# Arranging side chains along a mostly oily, two-helix interface on a manganese-dependent regulator

The target is a Mn-dependent transcriptional regulator from Methanomicrobiales, shown here as a sequence that may be a single domain of it. The binder is a 66-residue minibinder.

Target sequence: MTPVEGLELAPRKVGFLRFLSERGGSARTTEIAAHFGVDPSTITKIIGDLAETGYLHHTPYYGVSLTDEGKQYAQFLVKRHRILSLLLVRNGLSREDACREVSRFESFISRNAIDTMCRAMGHPQLGACGEITHDDGCLAENARHEHGKKRIVRS

Starting binder sequence: NSSDAVKFLFKELEELKKEYRYLKEELKKNPSKKLKKEFKKFREKLGAFAIILFLFIKDQERKKKQ

Structure prediction before any mutation:
């Protein structure tokens, strides 16, 4: 199993997986097309690329859904987005502007950088765009030790 | 802690700067469409990381003043 660095996907694909994750793991192709404002051929290409990574299935009549691996990866993508958005809001951007700006550059920021910042920020539970699930940030790399020890009082 | 986090992130920035310098020299020697594309993408990555590091440092300094 290859460790996730967080730098594997281009911005549009990152946004696609985050969208699916925030909708419970699945969406119809038309919903995706409407959300991103792109035509069906572009959506089909993105679906094909992401299916090759093992992150989603195309389900006829139901659209697409995240695999178990896709759900885990998307949890990191959502955490990254929310940590970065919180950082921008704390530095003066509105919530809406922060979310928009982060979508443009989040794909360039590695998991190691995010995890390091998350720890230093005190594992914030609530970001600018929603809750931050720090348990998922521990799954990929920081080992099972933190799984058994949750008594954190750092700020 | 905040100081350790900043040190880690600066170290990561240094690695990005090394790769930037390497790609810049390679582009001088062997310009190609592929290498130009890689260099442009990498420059965006370096810029984004530098900005985020700056904002993180400001955030941590604000936290210390509490």
């Amino acid at each position: 199993m290859t460790p996730v660095e967080g730098l594997e996907l281009a911005p549009r694909k990152v946004g696609f997986l985050r969208f699916l994750s925030e909708r419970g793991g699945s969406a119809r192709t038309t919903e995706i097309a409407a959300h991103f404002g792109v035509d069906p051929s572009t959506i089909t290409k993105i679906i094909g690329d992401l299916a090759e990574t093992g992150y989603l299935h195309h389900t006829p009549y139901y659209g697409v859904s995240l695999t178990d691996e896709g759900k885990q990866y998307a949890q990191f993508l959502v955490k990254r987005h929310r940590i970065l958005s919180l950082l921008l809001v704390r530095n003066g951007l509105s919530r809406e502007d922060a979310c928009r700006e982060v979508s443009r550059f989040e794909s360039f920021i590695s998991r190691n950088a995010i995890d390091t910042m998350c720890r230093a920020m005190g594992h914030p539970q609530l970001g600018a765009c929603g809750e931050i699930t720090h348990d998922d940030g521990c799954l990929a790399e920081n080992a099972r030790h933190e799984h058994g020890k949750k008594r954190i009082v750092r700020s | 802690n905040s100081s350790d986090a900043v040190k880690f992130l600066f170290k990561e920035l240094e690695e990005l700067k090394k790769e930037y310098r390497y790609l810049k020299e390679e582009l001088k020697k062997n310009p190609s469409k592929k290498l130009k594309k890689e260099f442009k993408k990498f420059r965006e990555k370096l810029g984004a990381f530098a900005i985020i590091l700056f904002l993180f440092i400001k955030d941590q300094e604000r936290k210390k003043k509490q």

The chemical problem is a mixed surface. The target offers an oily patch built from Leu84, Leu87, Leu88, Phe105, Phe108 and Met117, with small Ala113 and Ala120 among the larger residues. Around it lie polar groups: Arg90, Asn91, Ser110 and Asn112. A binder has to cover the oily part and still satisfy the polar rim.

The starting binder used two helices. On helix 1, Phe8 and Leu9 lay against target residues Asn112, Ala113, Thr116 and Met117, while Glu12 hydrogen-bonded to target Ser110. Helix 2 did most of the work, with Ile52 at the centre of the oily patch and binder Asp59 and Arg62 reaching target Arg90 and Asn91.

The effects on binding given below come from a score computed on modelled interfaces, not from any experiment, and the structures are models too. Each trial was compared with the best design so far, called the reference.

## Trial 1: Lys45→His, Leu55→Gln, Gln60→Met, Lys63→Met

These four helix 2 substitutions together gave a poorer predicted binder, so the reference stayed as it was. Lys45 had lain against target Phe108; His45 kept that contact and added a side-chain hydrogen bond to the Phe108 backbone. Gln55 kept the backbone hydrogen bond to target Asn91 and gained one from its side chain, but lost Leu55's contact with target Leu87. Met60 reached target Met121 as well as Ala120, while Met63 lost Lys63's hydrogen bond to the Ala120 backbone. The unchanged Ile52 also let go of Leu87. Perhaps the lost oily contact at Leu87 outweighed the added polar ones.

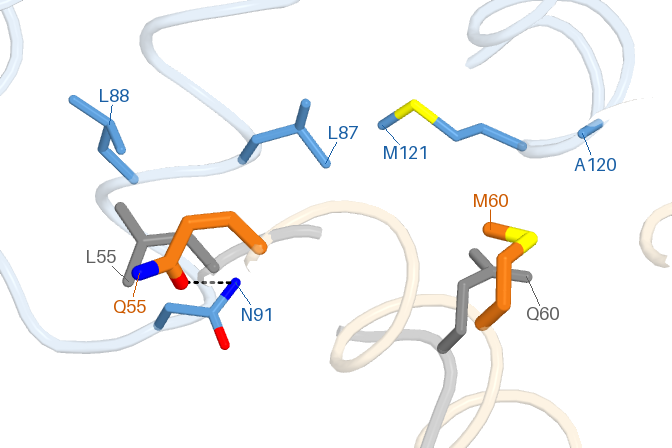
Close-up of Leu55→Gln and Gln60→Met, with the old side chains gray, the new ones orange and target residues Leu87, Leu88, Asn91, Ala120 and Met121 blue. Throughout, dashed lines are the polar contacts of just the one model drawn; the text follows the consensus of the predictions, so the two can differ.

## Trial 2: Ala48→Met, Phe56→Ser

With this pair on helix 2, predicted binding was far weaker, and neither substitution was kept. In the reference, Ala48 sat against target Phe105 and Phe108, and Phe56 covered target Met117 and Ala120. The model of the variant was too uncertain for its contacts to be read. Ser is much smaller and more polar than Phe, so it probably could not cover the same oily surface, but the trial does not separate its effect from that of the bulkier Met48.

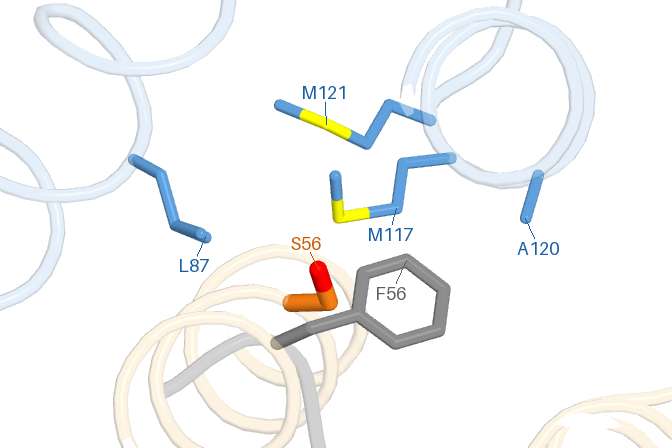
Close-up of Phe56→Ser, laid onto the earlier design's pose, with target residues Leu87, Met117, Ala120 and Met121.

## Trial 3: Leu55→Asp

This single substitution made predicted binding far weaker, and the reference was unchanged. Leu55, on helix 2, touched target Leu87 and Asn91 and held Asn91 through a backbone hydrogen bond. No dependable interface was modelled for Asp55, so the fate of those contacts is unknown. A likely reason is that a negative charge is costly to place against an oily residue such as Leu87.

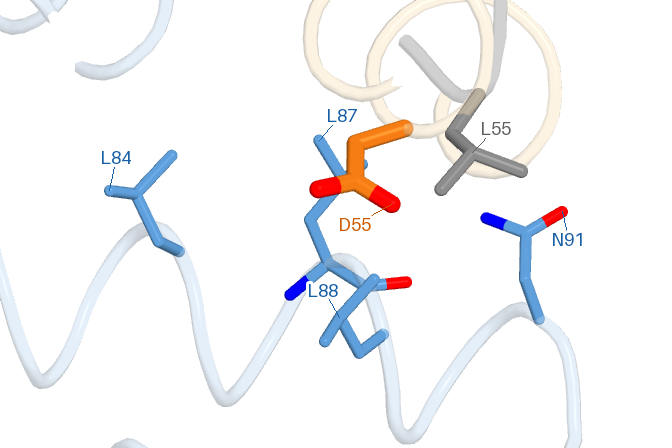
Close-up of Leu55→Asp, laid onto the earlier design's pose, with target residues Leu84, Leu87, Leu88 and Asn91.

## Trial 4: Lys45→Arg

Arg45 gave a better predicted binder and was carried forward into the reference. The residue sits on helix 2 beside target Phe108, and both the old and new side chains rested on that ring. The list of contacts therefore does not explain the gain. One plausible reading is that Arg, with its broad, flat charged group, suits an aromatic neighbour better than Lys does.

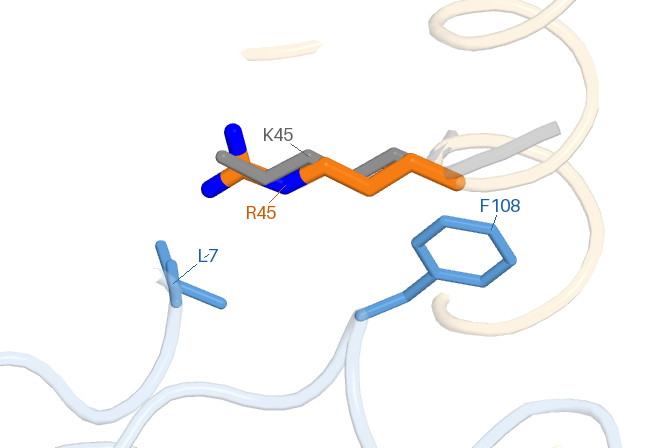
Close-up of Lys45→Arg, with target residues Leu7 and Phe108.

## Trial 5: Glu44→His

Predicted binding was about the same with this substitution, and Glu44 stayed in the reference. Position 44 is on helix 2, next to target Phe108, which both Glu and His contacted. His brings an aromatic ring and removes a negative charge, but with the same neighbour touched either way, the exchange appears to have been close to neutral.

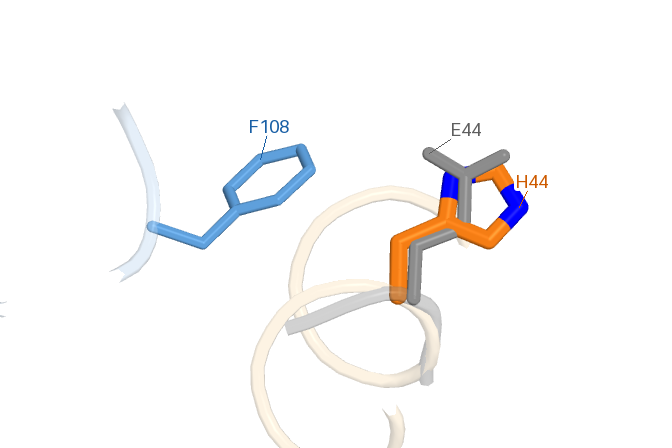
Close-up of Glu44→His, with target residue Phe108.

## Trial 6: Leu9→Ile, Glu44→Leu, Ile52→Met, Gln60→His

The four substitutions together yielded a far poorer predicted binder, and none was retained. Leu9 had touched target Ala113, Thr116 and Met117, Glu44 had touched Phe108, and Gln60 had both contacted Ala120 and hydrogen-bonded to its backbone. Ile52 filled the space between target Leu84, Leu87, Phe105 and Met117. The variant had no reliable modelled interface. Met is longer and more flexible than Ile, so it may have filled that central space less well, though any of the four could have contributed.

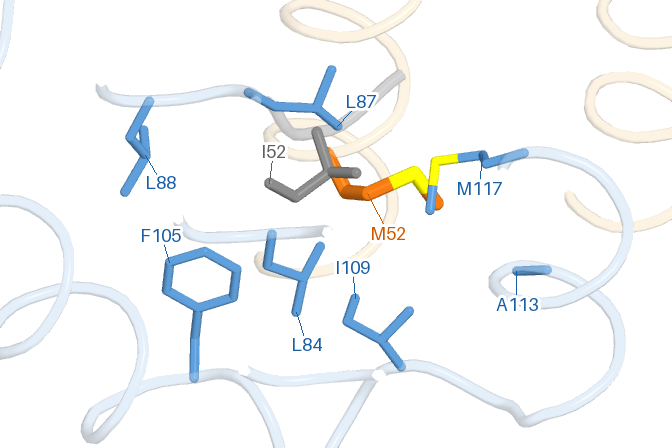
Close-up of Ile52→Met, with target residues Leu84, Leu87, Leu88, Phe105, Ile109, Ala113 and Met117.

## Trial 7: Phe8→Tyr, Leu9→Tyr, Asp59→Ser, Arg62→Leu

Predicted binding fell sharply with this set, and the reference stood. Two of the changes were on helix 1, where Phe8 covered target Asn112 and Thr116, and Leu9 covered Ala113, Thr116 and Met117. The other two were on helix 2, where Asp59 formed a salt bridge with target Arg90, and Arg62 hydrogen-bonded to Asn91 and to the Arg90 backbone. The new contacts could not be read with any confidence. Ser59 has no charge to pair with Arg90 and Leu62 cannot hydrogen-bond through its side chain, which may be part of the cost.

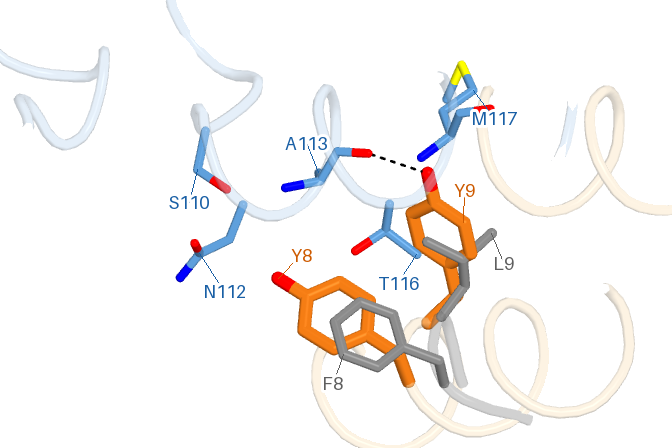
Close-up of Leu9→Tyr and Phe8→Tyr, with target residues Ser110, Asn112, Ala113, Thr116 and Met117.

## Trial 8: Phe49→Leu, Leu55→Asn, Asp59→Glu, Lys63→Met

This helix 2 combination was a poorer predicted binder, and the reference was kept. Most contacts survived. Asn55 still touched target Leu87, Leu88 and Asn91, kept the backbone hydrogen bond to Asn91 and added a side-chain one. Glu59 preserved the salt bridge with target Arg90. Leu49, like Phe49, made only marginal contact with the target. Lys63 had been near the like-charged Arg90, whereas Met63 had no lasting contact. Gln60 lost its hold on Ala120, but that seems a small change, and the contacts do not really account for the result.

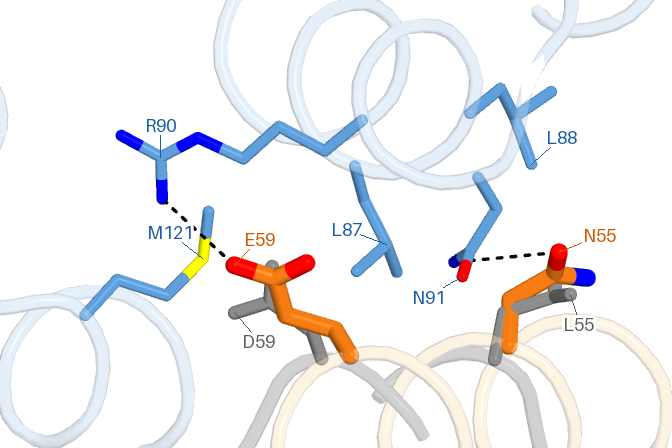
Close-up of Leu55→Asn and Asp59→Glu, with target residues Leu87, Leu88, Arg90, Asn91 and Met121.

## Trial 9: Lys41→Phe, Glu44→His

Together these two produced stronger predicted binding, and both entered the reference. Lys41, near the start of helix 2, had only grazed target Phe108; Phe41 settled firmly against it. His44 touched the same ring, as Glu44 had, and the unchanged Arg45 now also reached target Leu7. Since Glu44→His alone had been about neutral against this same reference, the gain probably depended on Phe41, by itself or paired with His44. An aromatic, uncharged side chain is a natural partner for Phe108.

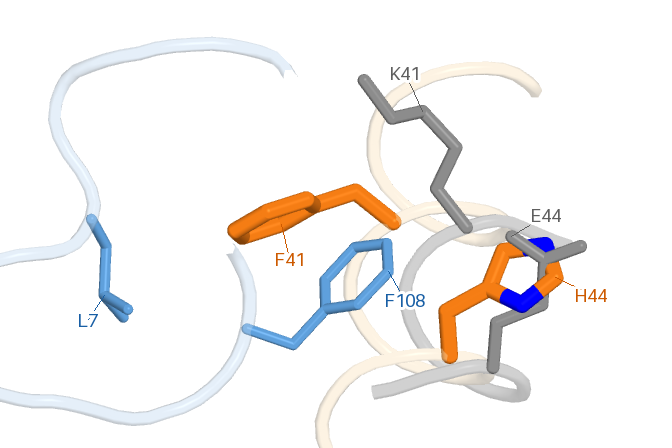
Close-up of Lys41→Phe and Glu44→His, with target residues Leu7 and Phe108.

## Trial 10: Leu9→Ile, Glu19→Asp

The pair, both on helix 1, weakened predicted binding and was not adopted. Leu9 had rested on target Ala113 and Thr116, while Ile9 touched Met117 instead. Position 19 had no lasting contact with the target before or after. Binder Leu55 picked up target Leu88, which did not rescue the design. Ile has the same size as Leu but a different branching, so shape at position 9 may matter; the trial cannot rule out an effect of Asp19.

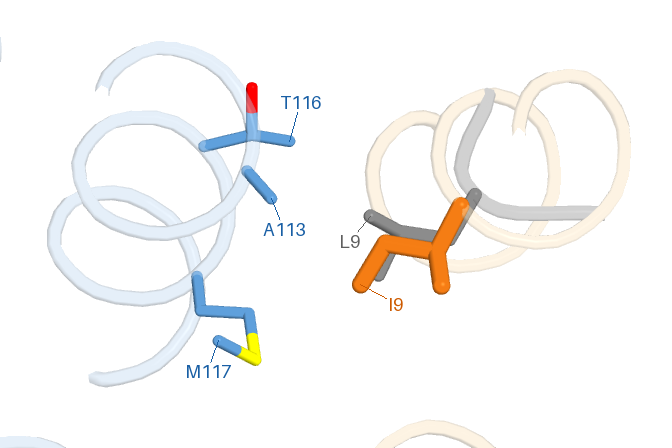
Close-up of Leu9→Ile, with target residues Ala113, Thr116 and Met117.

## Trial 11: Leu55→Ile, Phe56→Leu

These neighbouring helix 2 substitutions made a poorer predicted binder, leaving the reference in place. Ile55 kept target Leu87 and Asn91 and added Leu88, but the backbone hydrogen bond to Asn91 was gone. Leu56 exchanged Phe56's contact with target Ala120 for Leu87 and Met121, keeping Met117. Elsewhere, Ile52 lost Leu87 and Ile109, and Lys63 lost its hydrogen bond to the Ala120 backbone. The new oily contacts may not have made up for the hydrogen bonds lost.

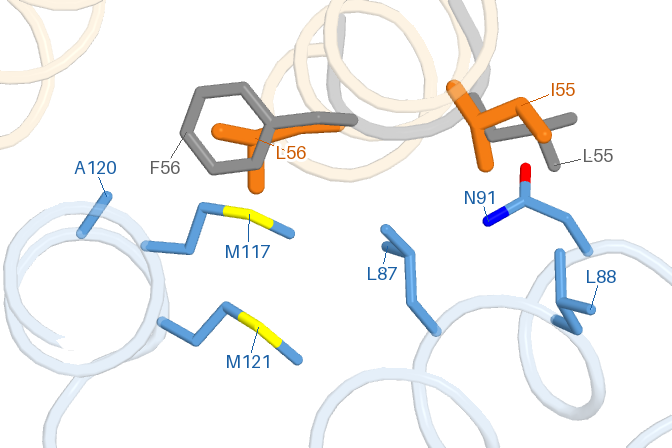
Close-up of Phe56→Leu and Leu55→Ile, with target residues Leu87, Leu88, Asn91, Met117, Ala120 and Met121.

## Trial 12: Leu9→Pro

This lone helix 1 substitution led to far weaker predicted binding, and Leu9 stayed. Leu9 had been in contact with target Ala113 and Thr116, but Pro9 held no lasting contact at all. On the other helix, Lys63 lost its hydrogen bond to the Ala120 backbone. Pro generally disrupts helices, so the damage probably went beyond the loss of one oily side chain.

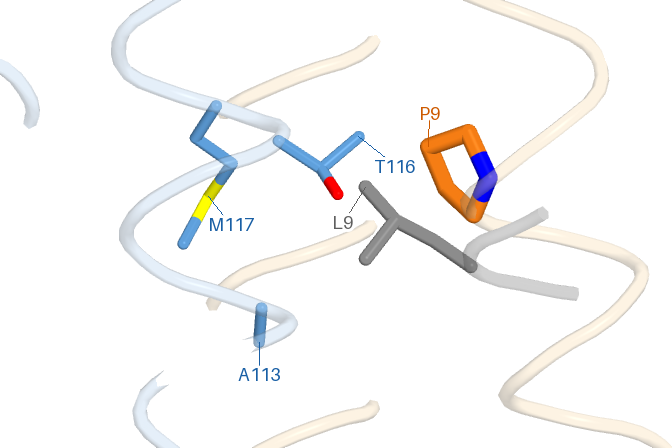
Close-up of Leu9→Pro, with target residues Ala113, Thr116 and Met117.

## Trial 13: Phe8→Asn, Phe41→Tyr, Arg45→Trp, Lys63→Gln

As a group, these gave a poorer predicted binder, and the reference did not change. The losses were not obvious at every position. Trp45 touched target Val4, Leu7 and Phe108 and hydrogen-bonded to the Phe108 backbone, and Tyr41 still lay on Phe108. Asn8 hydrogen-bonded to target Asn112 and Thr116 but covered less surface than Phe8. Gln63 gave up the hydrogen bond to the Ala120 backbone. Asn is small and polar, so it may have been a poor substitute for Phe on helix 1, though the combination hides each share.

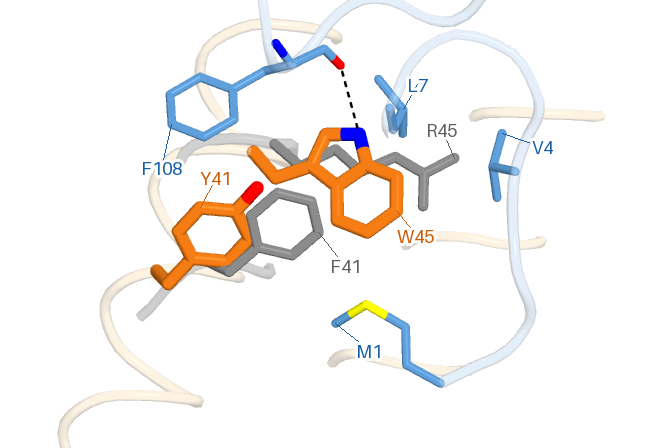
Close-up of Arg45→Trp and Phe41→Tyr, with target residues Met1, Val4, Leu7 and Phe108.

## Trial 14: Arg45→His, Leu55→Gln, Asp59→Glu, Gln60→Met

Predicted binding was much weaker with these four, and none was carried forward. His45 kept target Phe108 and hydrogen-bonded to its backbone, but lost Leu7. Gln55 gained a side-chain hydrogen bond to Asn91 while trading Leu87 for Leu88. Glu59 maintained the salt bridge with Arg90, and Met60 added Met121. The striking change was at the unmutated Arg62, which lost its hydrogen bonds to Asn91 and the Arg90 backbone and ended up close to Arg90's like charge. That exchange of attraction for repulsion is a reasonable explanation, but not a proven one.

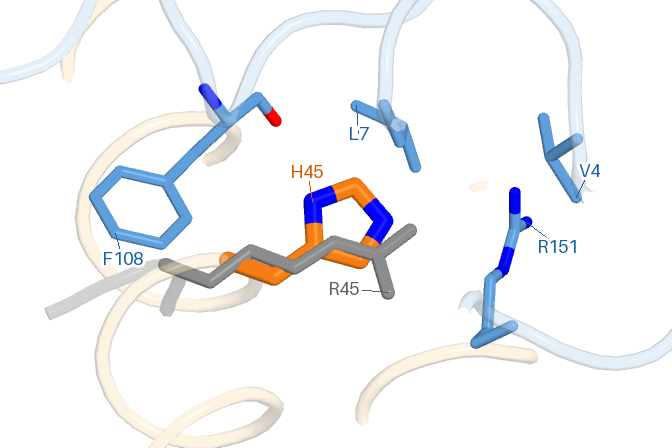
Close-up of Arg45→His, with target residues Val4, Leu7, Phe108 and Arg151.

## Trial 15: Leu9→Phe, Ile52→Val

The two substitutions, one on each helix, resulted in a poorer predicted binder, so the reference held. Phe9 kept target Ala113 and Thr116 and added Met117. Val52 still touched Leu84, Phe105, Ile109 and Met117 but no longer reached Leu87. Lys63 also lost its hydrogen bond to the Ala120 backbone. Val is smaller than Ile, so the centre of the oily patch may have been less well filled.

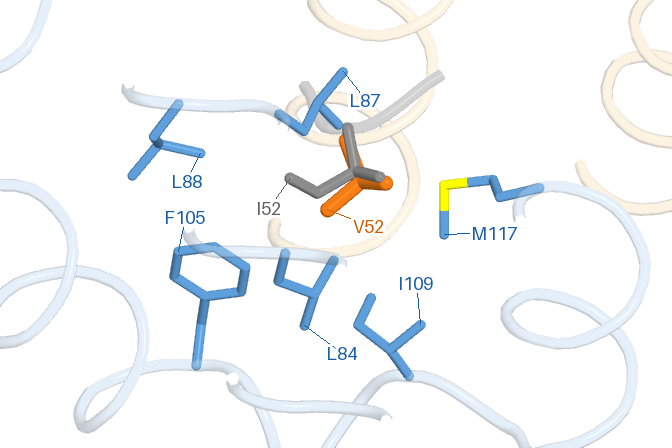
Close-up of Ile52→Val, with target residues Leu84, Leu87, Leu88, Phe105, Ile109 and Met117.

## Trial 16: Lys63→Gln

On its own, this substitution left predicted binding about where it was, and Lys63 remained in the reference. Lys63, near the end of helix 2, had hydrogen-bonded to the backbone of target Ala120. Gln63 lost that bond and only skimmed Arg90, while binder Phe8 gained a contact with target Ala143. The hydrogen bond apparently contributed little, or its loss was offset by removing a positive charge near Arg90.

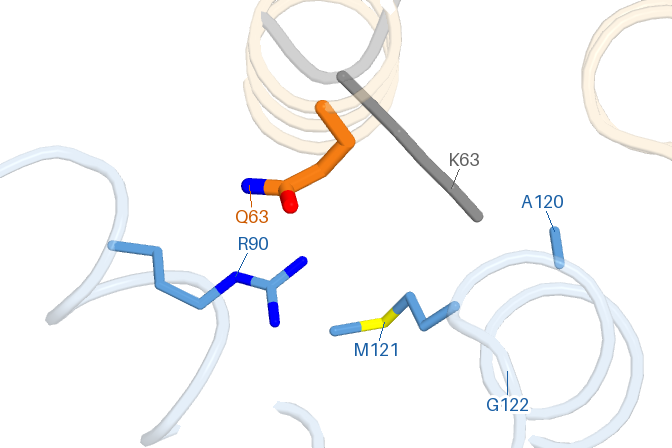
Close-up of Lys63→Gln, with target residues Arg90, Ala120, Met121 and Gly122.

## Trial 17: Gly47→Gln, Phe49→Leu, Ile51→Phe, Leu55→Gln

This helix 2 set was a better predicted binder, and all four substitutions joined the reference. Ile51 had made no lasting contact, whereas Phe51 lay against target Leu88 and Phe105. Gln55 kept its backbone hydrogen bond to Asn91, added a side-chain one and still touched Leu87 and Leu88. Position 47 stayed clear of the target, and Leu49 remained marginal. Lys58 gained contact with Asn91, while Lys63 lost its hydrogen bond and sat near Arg90. The added oily, aromatic surface of Phe51 may have helped, but the four effects were not separated.

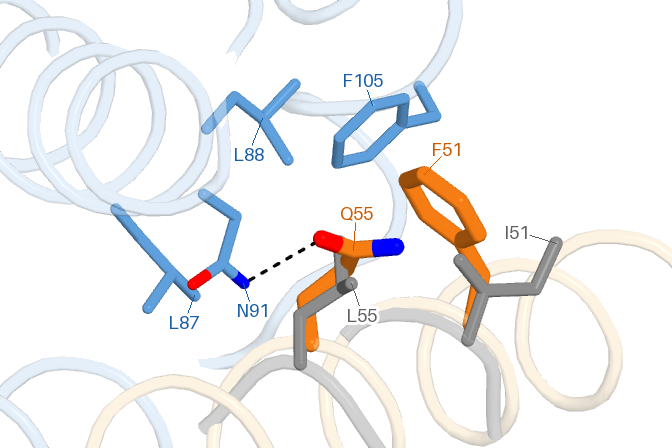
Close-up of Leu55→Gln and Ile51→Phe, with target residues Leu87, Leu88, Asn91 and Phe105.

## Trial 18: Phe8→Leu, Ala48→Ile, Ile52→Phe, Arg62→Leu

Predicted binding was weaker with this group, and the reference was not replaced. Leu8 kept target Thr116 but lost Asn112, while Ile48 added Phe108 to Phe105 and Ile109. Phe52 gained Leu88 yet lost Leu87, Phe105 and Met117, and binder Phe51 also came away from Phe105. Leu62 gave up the hydrogen bonds to Asn91 and the Arg90 backbone. Phe is bulkier than Ile and may not have fitted the central space, although the other changes could share the blame.

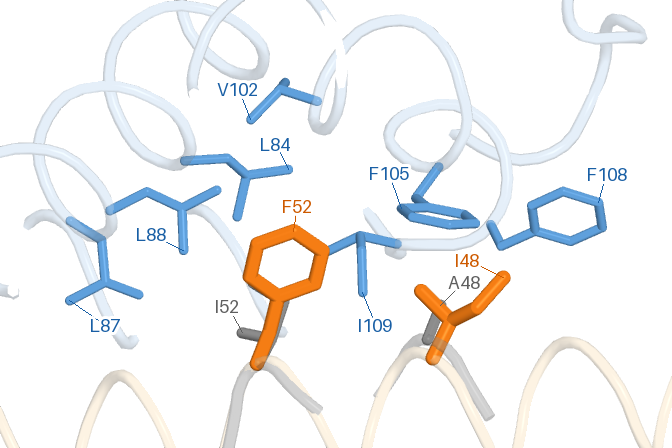
Close-up of Ile52→Phe and Ala48→Ile, with target residues Leu84, Leu87, Leu88, Val102, Phe105, Phe108 and Ile109.

## The best design

The overall best was the design from trial 17, a far better predicted binder than the start. It carried Lys41→Phe, Glu44→His, Lys45→Arg, Gly47→Gln, Phe49→Leu, Ile51→Phe and Leu55→Gln.

Final binder sequence: NSSDAVKFLFKELEELKKEYRYLKEELKKNPSKKLKKEFKFFRHRLQALAFILFQFIKDQERKKKQ

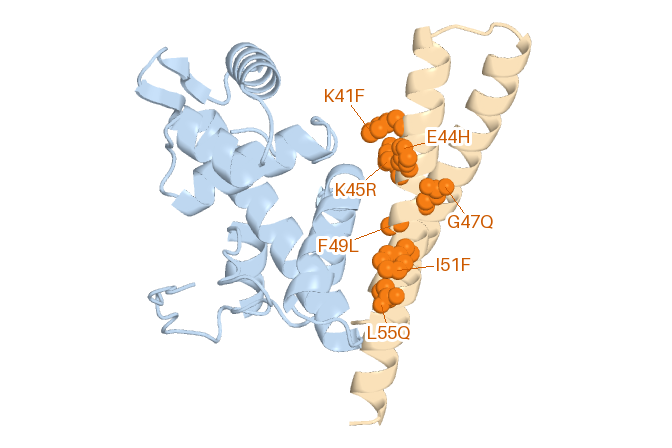
The whole final complex, with the target pale blue, the binder pale orange and the side chains that differ from the start shown as orange spheres.

## What this target wants from a binder

The predictions favored an oily core on helix 2. Ile52 suited the space between target Leu84, Leu87, Phe105 and Met117; Met, Val and Phe there all appeared in losing combinations, though never alone. Phe56 likewise had no successful replacement, and Ala48 is best left small until a larger residue is tested by itself.

Around target Phe108, the favored side chains were Phe41 and Arg45. Arg45 has the clearest support, having improved on Lys alone; His at 45 appeared only in losing groups. His44 was neutral alone and acceptable beside Phe41.

Near target Asn91, position 55 needs an uncharged side chain that can stay close to Leu87. Asp alone was strongly disfavored. Gln lost in two combinations and won in a third, where it kept Leu87, so its value seems to depend on its surroundings. Phe51 is promising, but it was tested only alongside other changes.

At the polar rim, it is sensible to keep Asp59 opposite target Arg90, and Arg62 for its hydrogen bonds to Asn91 and the Arg90 backbone. Glu59 held the salt bridge but came only in losing sets. Position 63 tolerated Gln, so it matters less.

On helix 1, the predictions favored Phe8 and Leu9. Pro9 should be avoided, and no other replacement at either position was in a winning design, although none of those was tested alone.